# Editing a nanobody against a HAD family phosphatase

The target is a bacterial phosphatase of the haloacid dehalogenase (HAD) family. The site is a mostly helical surface where leucines lie among charged and polar side chains.

Target sequence: MIRKAIIFDMDGVIINSEPLYELADIDFLSRRGITYNRESIANILLGKSLWDTTQILKDIHSIAESTQQLMEERLNLIEELYQSSLTYITGFLEIHQYLVEREIKTCIATASHNHLLDVANKKLGLANIFGQDIFKISDVGDKSKPDPAIFLYAADKLKTPPEECCVIEDSPNGIMAAKNAGMYCIGITTSRTSEDLNLADFVVSSHNEIIQLFKQSESETV

Starting nanobody, 126 residues: DVQLVESGGGLVQAGGSLRVSCAASGRTSDLLAMGWFRQAPGKEREFVAAIILLGDITYYADSVKGRFTISRDSAKNTVYLQMNSLKPEDTAVYYCAASKRFSLLGLYKPENYDYWGQGTQVTVSS

Numbering runs sequentially along each chain, without an antibody scheme. The structures are models, so every effect on binding is a prediction rather than a measurement. Each candidate is compared with the baseline, the best design so far.

## Leucine 54 to lysine, serine 103 to glycine

These edits, in CDR2 and CDR3, are predicted to reduce affinity. Neither this candidate nor the starting nanobody docks convincingly, so no contacts explain the difference.

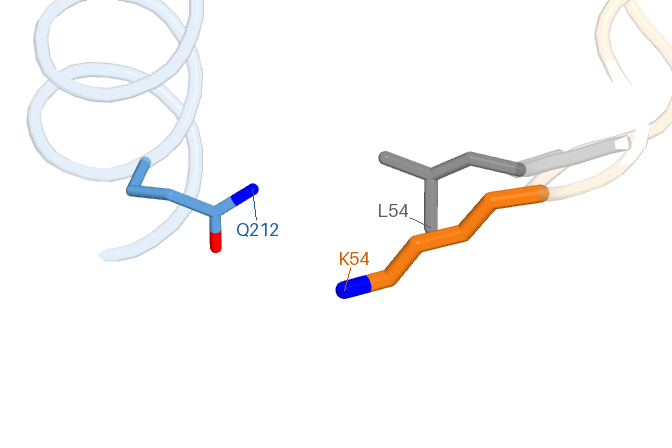
Leucine 54 to lysine, with the old binder laid onto the new pose and target Gln212 drawn; close-ups show old side chains gray, new ones orange and target residues blue. In every panel, a dashed line is a polar contact in that particular model; the description keeps to bonds found in a majority of the models.

## Serine 103 to arginine

Bearing arginine 103 alone, the nanobody is expected to bind less strongly. Its placement remains uncertain, leaving the cause open.

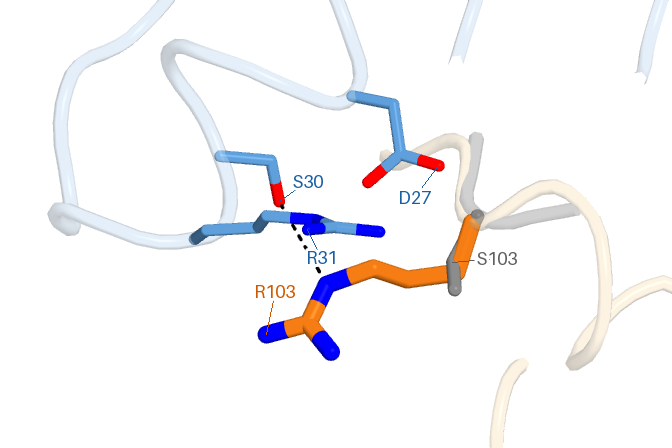
Serine 103 to arginine, with target Asp27, Ser30 and Arg31.

## Tyrosine 59 to phenylalanine

For this CDR2 edit, the computed verdict is an improved binder. A well-defined complex appears, with Phe59 against target Leu81. Removing the hydroxyl probably suits the ring to that nonpolar neighbor. This becomes the baseline.

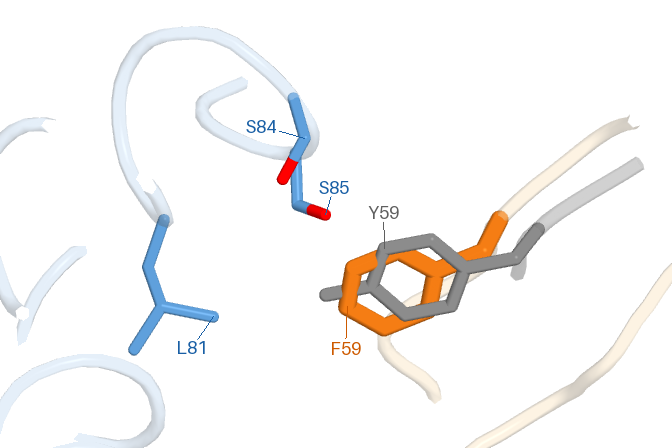
Tyrosine 59 to phenylalanine, with target Leu81, Ser84 and Ser85.

## Isoleucine 52 to threonine, serine 103 to alanine

Under these edits, the modelled interface weakens and the pose becomes uncertain. In the baseline, Ile52 rests on target Leu23, while Ser103 grazes target Asp27. Threonine may cover the leucine poorly, though either edit could be responsible.

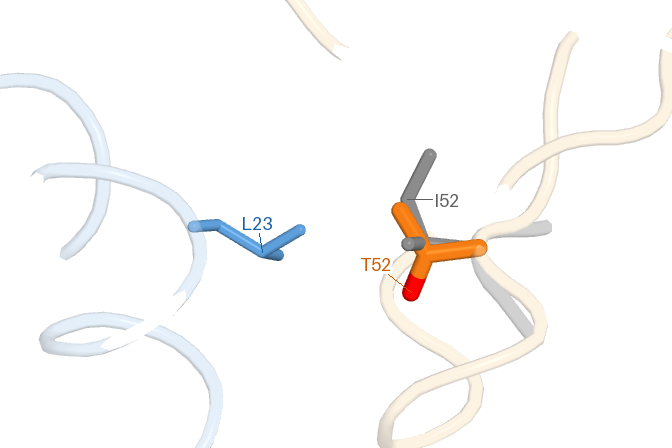
Isoleucine 52 to threonine, with target Leu23.

## Threonine 58 to histidine, phenylalanine 102 to isoleucine

Once both are introduced, the predicted interaction weakens sharply and no reliable pose remains. Thr58 only brushes target Ser85, whereas Phe102 lies against target Leu23 and Asp27. Losing that broad ring is the likelier cause, but it is not isolated.

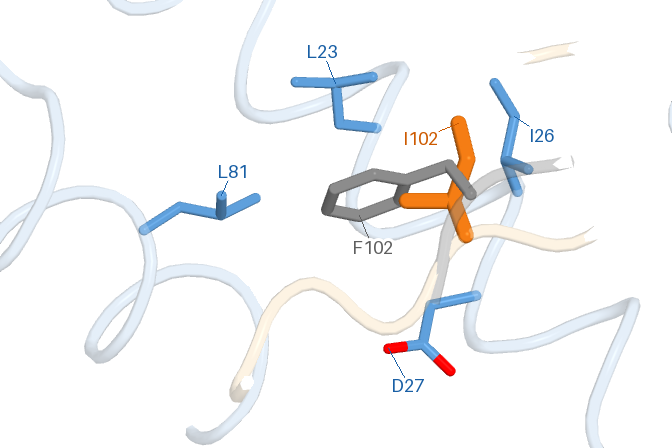
Phenylalanine 102 to isoleucine, with target Leu23, Ile26, Asp27 and Leu81.

## Glycine 55 to serine, phenylalanine 59 to glycine

This pair is predicted to reduce affinity greatly, leaving the docking unresolved. Glycine 59 has no side chain to lay on target Leu81. Serine might also crowd the spot where Gly55 skims target Asn16 and Pro19.

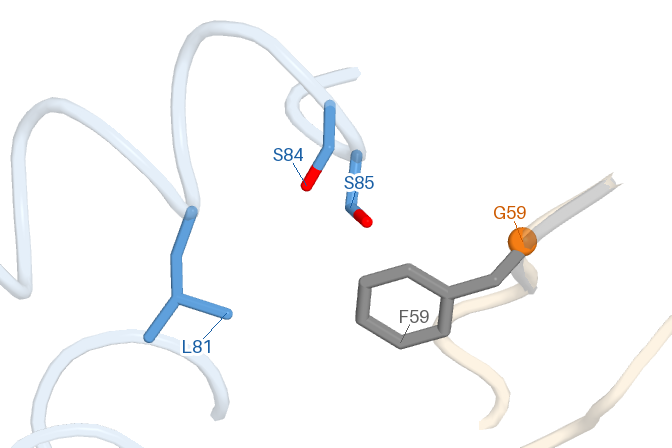
Phenylalanine 59 to glycine, with the variant laid onto the earlier pose beside target Leu81, Ser84 and Ser85.

## Leucine 54 to isoleucine, leucine 105 to arginine

With these edits, the nanobody is expected to bind more strongly. Leu54 packs against target Glu22, and Ile54 extends that contact to Pro19 and Leu23. In CDR3, Leu105 has no consistent partner, but Arg105 forms a salt bridge with target Glu80, despite the like charge of target Arg31 nearby. The binder's Leu104 also settles onto target Leu81. Either edit could supply the gain, and both enter the baseline.

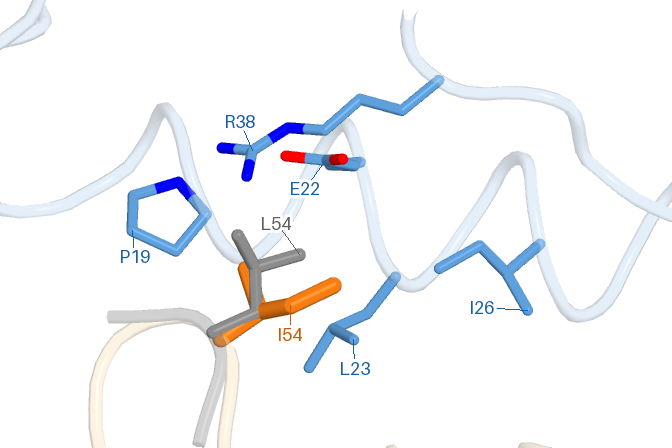
Leucine 54 to isoleucine, with target Pro19, Glu22, Leu23, Ile26 and Arg38.

## Threonine 58 to aspartate, leucine 104 to proline

The computed verdict here is a severely impaired binder with no dependable pose. Leu104 packs against target Glu80 and Leu81, and its backbone hydrogen-bonds to target Asp27. Proline lacks an amide hydrogen and restricts the loop, so it could disrupt both roles. Asp58, near target Ser85 in the baseline's arrangement, may contribute by adding charge to an acidic site.

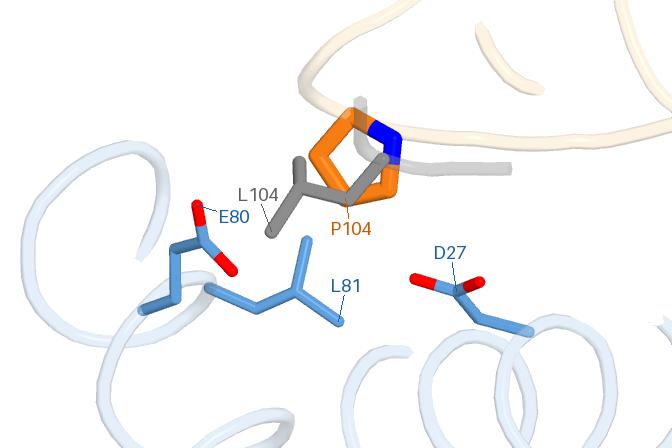
Leucine 104 to proline, with target Asp27, Glu80 and Leu81.

## Leucine 32 to histidine, isoleucine 54 to valine

Under this pair, the modelled interface becomes much weaker and loses its defined pose. Leu32, in CDR1, lightly touches target Ile26, which may suit polar histidine poorly. Valine shortens the side chain spanning target Pro19, Glu22 and Leu23. The two effects cannot be separated.

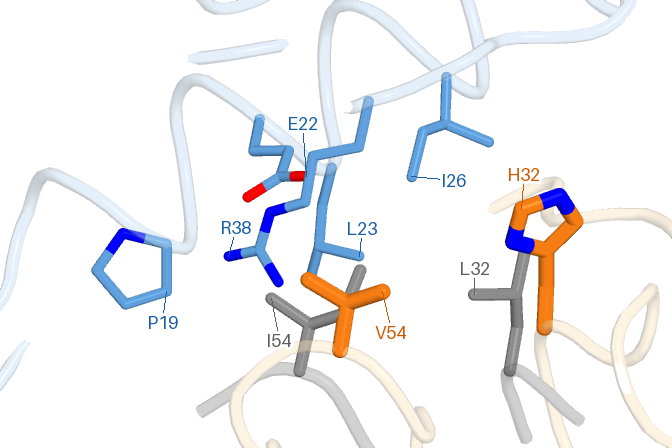
Isoleucine 54 to valine and leucine 32 to histidine, with target Pro19, Glu22, Leu23, Ile26 and Arg38.

## Phenylalanine 59 to tyrosine

Once the hydroxyl returns, the predicted interaction weakens. Tyr59 hydrogen-bonds to target Ser85 but gives up phenylalanine's packing on Leu81 and Ser84, and the binder's Ile57 loses target Leu23. One hydrogen bond, which water could also provide, apparently does not repay that lost packing.

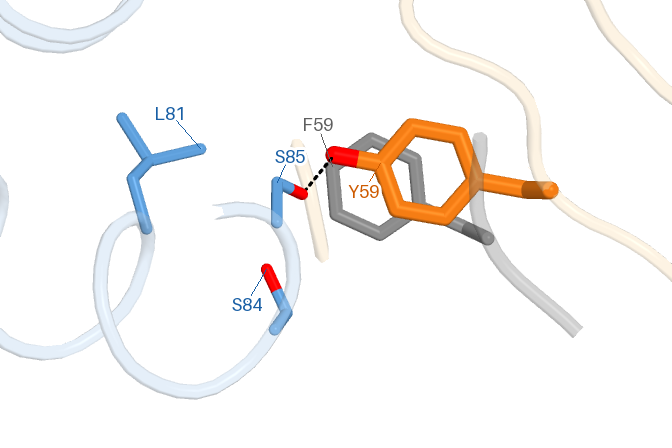
Phenylalanine 59 to tyrosine, with target Leu81, Ser84 and Ser85.

## Isoleucine 52 to leucine, asparagine 112 to leucine

Together these edits are predicted to enhance affinity, and both are carried forward. The contacts do not explain why. Leu52 sits on target Leu23 as isoleucine does, CDR3 position 112 has no steady partner either way, and the binder's Phe59 actually loosens from target Leu81 and Ser84.

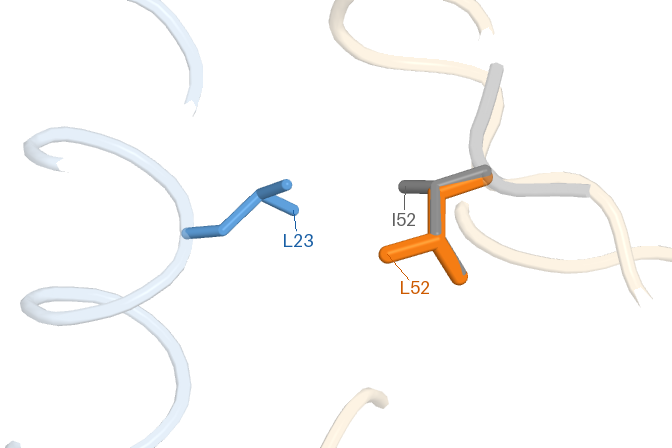
Isoleucine 52 to leucine, with target Leu23.

## Phenylalanine 102 to leucine, leucine 104 to histidine

Bearing both edits, the nanobody is expected to bind far less strongly, without a convincing pose. In the baseline, Phe102 covers target Leu23, Ile26 and Asp27, and its backbone hydrogen-bonds to Ser30. Leucine offers less surface, while histidine 104 brings a polar ring to the contact with target Glu80 and Leu81. Either could unseat CDR3.

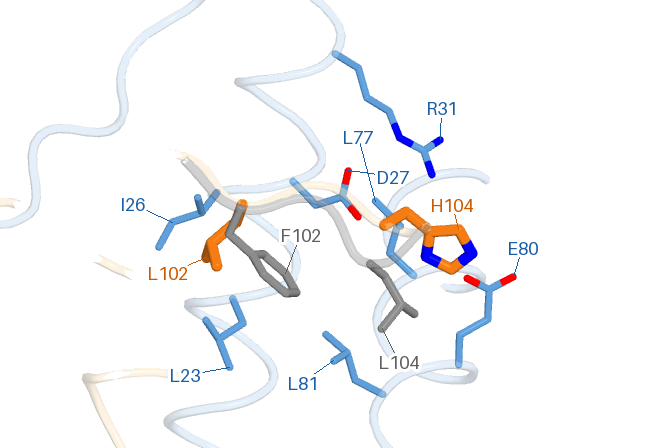
Leucine 104 to histidine and phenylalanine 102 to leucine, with the variant laid onto the earlier pose beside target Leu23, Ile26, Asp27, Arg31, Leu77, Glu80 and Leu81.

## Leucine 52 to lysine, arginine 105 to lysine

The computed verdict is a greatly impaired binder whose placement is uncertain. Lysine 52 would put a charge against target Leu23, a plausible penalty. Lysine 105 keeps its positive charge but may not reproduce arginine's salt bridge with target Glu80.

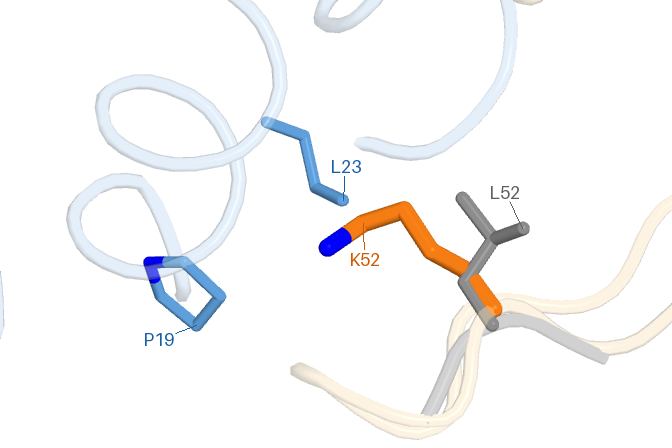
Leucine 52 to lysine, with the variant laid onto the earlier pose beside target Pro19 and Leu23.

## Leucine 104 to glycine

Under this single edit, the modelled interface becomes far weaker and the pose is lost. Glycine could still make the backbone hydrogen bond to target Asp27, so the leucine side chain appears to matter, through packing on target Glu80 and Leu81 or by keeping the loop less flexible.

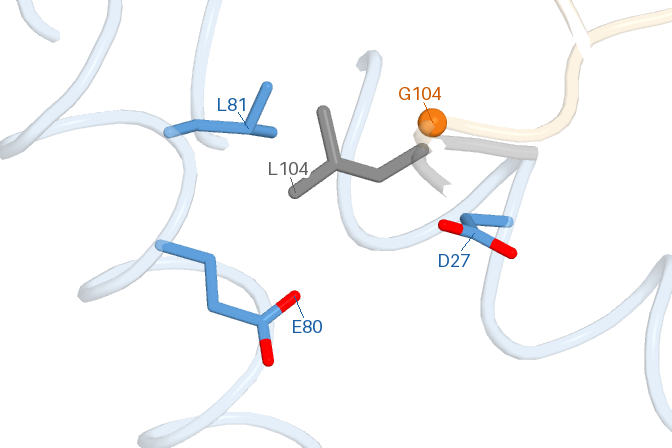
Leucine 104 to glycine, with target Asp27, Glu80 and Leu81.

## Phenylalanine 59 to glutamine, serine 103 to histidine

Once these are introduced, the predicted interaction weakens. Gln59 still grazes target Ser84 and Ser85 but loses the ring's light touch on Leu81, and the binder's Ile57 leaves target Leu23. His103 gains a hydrogen bond to target Ser30, and Leu104 reaches target Leu77, but these additions seem insufficient.

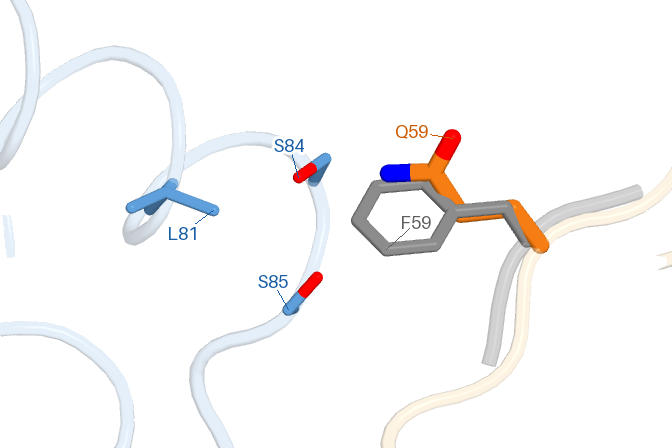
Phenylalanine 59 to glutamine, with target Leu81, Ser84 and Ser85.

## Isoleucine 54 to asparagine

This edit is predicted to enhance affinity. Asn54 keeps isoleucine's packing on target Pro19 and Leu23 while adding hydrogen bonds to Glu22 and the Pro19 backbone. The binder's Ile57 also gains contact with that proline. The amide probably succeeds because it finds polar partners without sacrificing the nonpolar contacts. It joins the baseline.

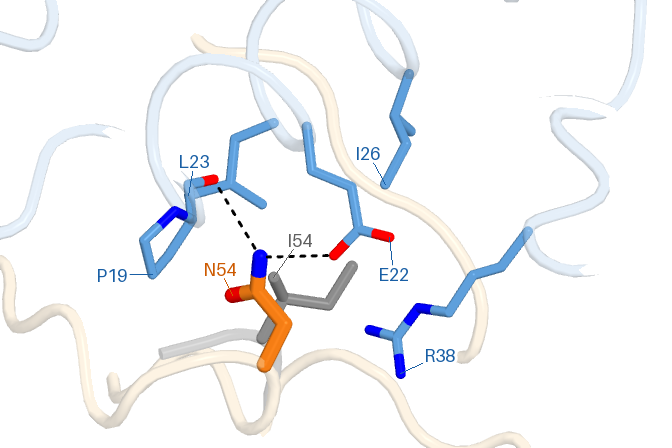
Isoleucine 54 to asparagine, with target Pro19, Glu22, Leu23, Ile26 and Arg38.

## Serine 103 to glutamate

Bearing glutamate 103, the nanobody is expected to bind much less strongly. Serine only brushes target Asp27 and Ser30; glutamate hydrogen-bonds to Ser30, and the binder's Leu104 gains packing on target Leu81. Those contacts do not explain the loss. Repulsion from Asp27 is possible, but arginine also fares worse here, so bulk or loop shape may matter.

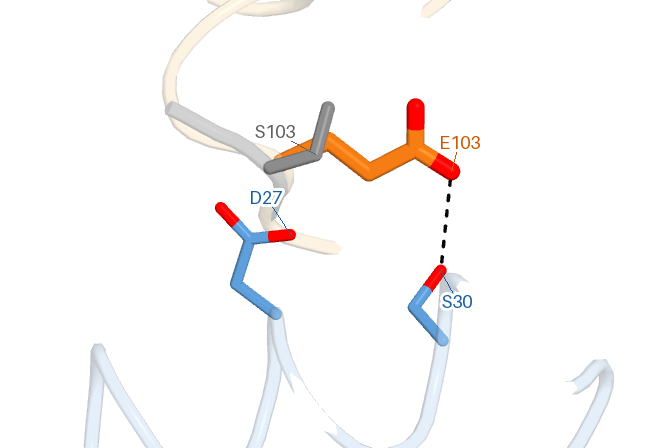
Serine 103 to glutamate, with target Asp27 and Ser30.

## The resulting design and its interface

The best design is the asparagine 54 candidate, which also carries Leu52, Phe59, Arg105 and Leu112. It has a confidently modelled interface and is predicted to bind far better than the start.

Final sequence: DVQLVESGGGLVQAGGSLRVSCAASGRTSDLLAMGWFRQAPGKEREFVAAILLNGDITFYADSVKGRFTISRDSAKNTVYLQMNSLKPEDTAVYYCAASKRFSLRGLYKPELYDYWGQGTQVTVSS

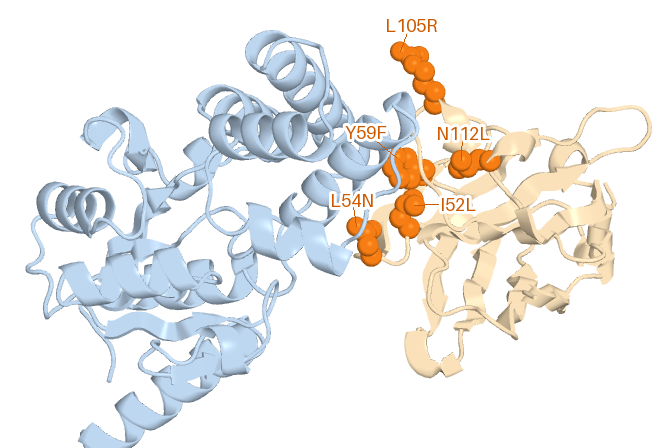
The final complex, with the target pale blue, the binder pale orange and side chains that differ from the start as orange spheres.

The predictions favor nonpolar cover for target Leu23, supplied by the binder's Leu32, Leu52, Ile57 and Phe102, with Ile57 also reaching target Pro19 and Leu20. Against target Leu81, they prefer phenylalanine to tyrosine at binder position 59. At position 54 they favor a compact amide that both packs and hydrogen-bonds beside target Pro19 and Glu22.

In CDR3, they favor leucine at 104, with its backbone bonded to target Asp27 and its side chain on Glu80. An aromatic 102 and arginine 105 look worth keeping, although neither is tested alone and the arginine's salt bridge is not evident in the final model.

The models argue against large charged side chains at 103 and glycine at 104 and, less directly, against polar residues at 52 or proline at 104. On this surface, a new hydrogen bond appears most useful when the surrounding packing survives.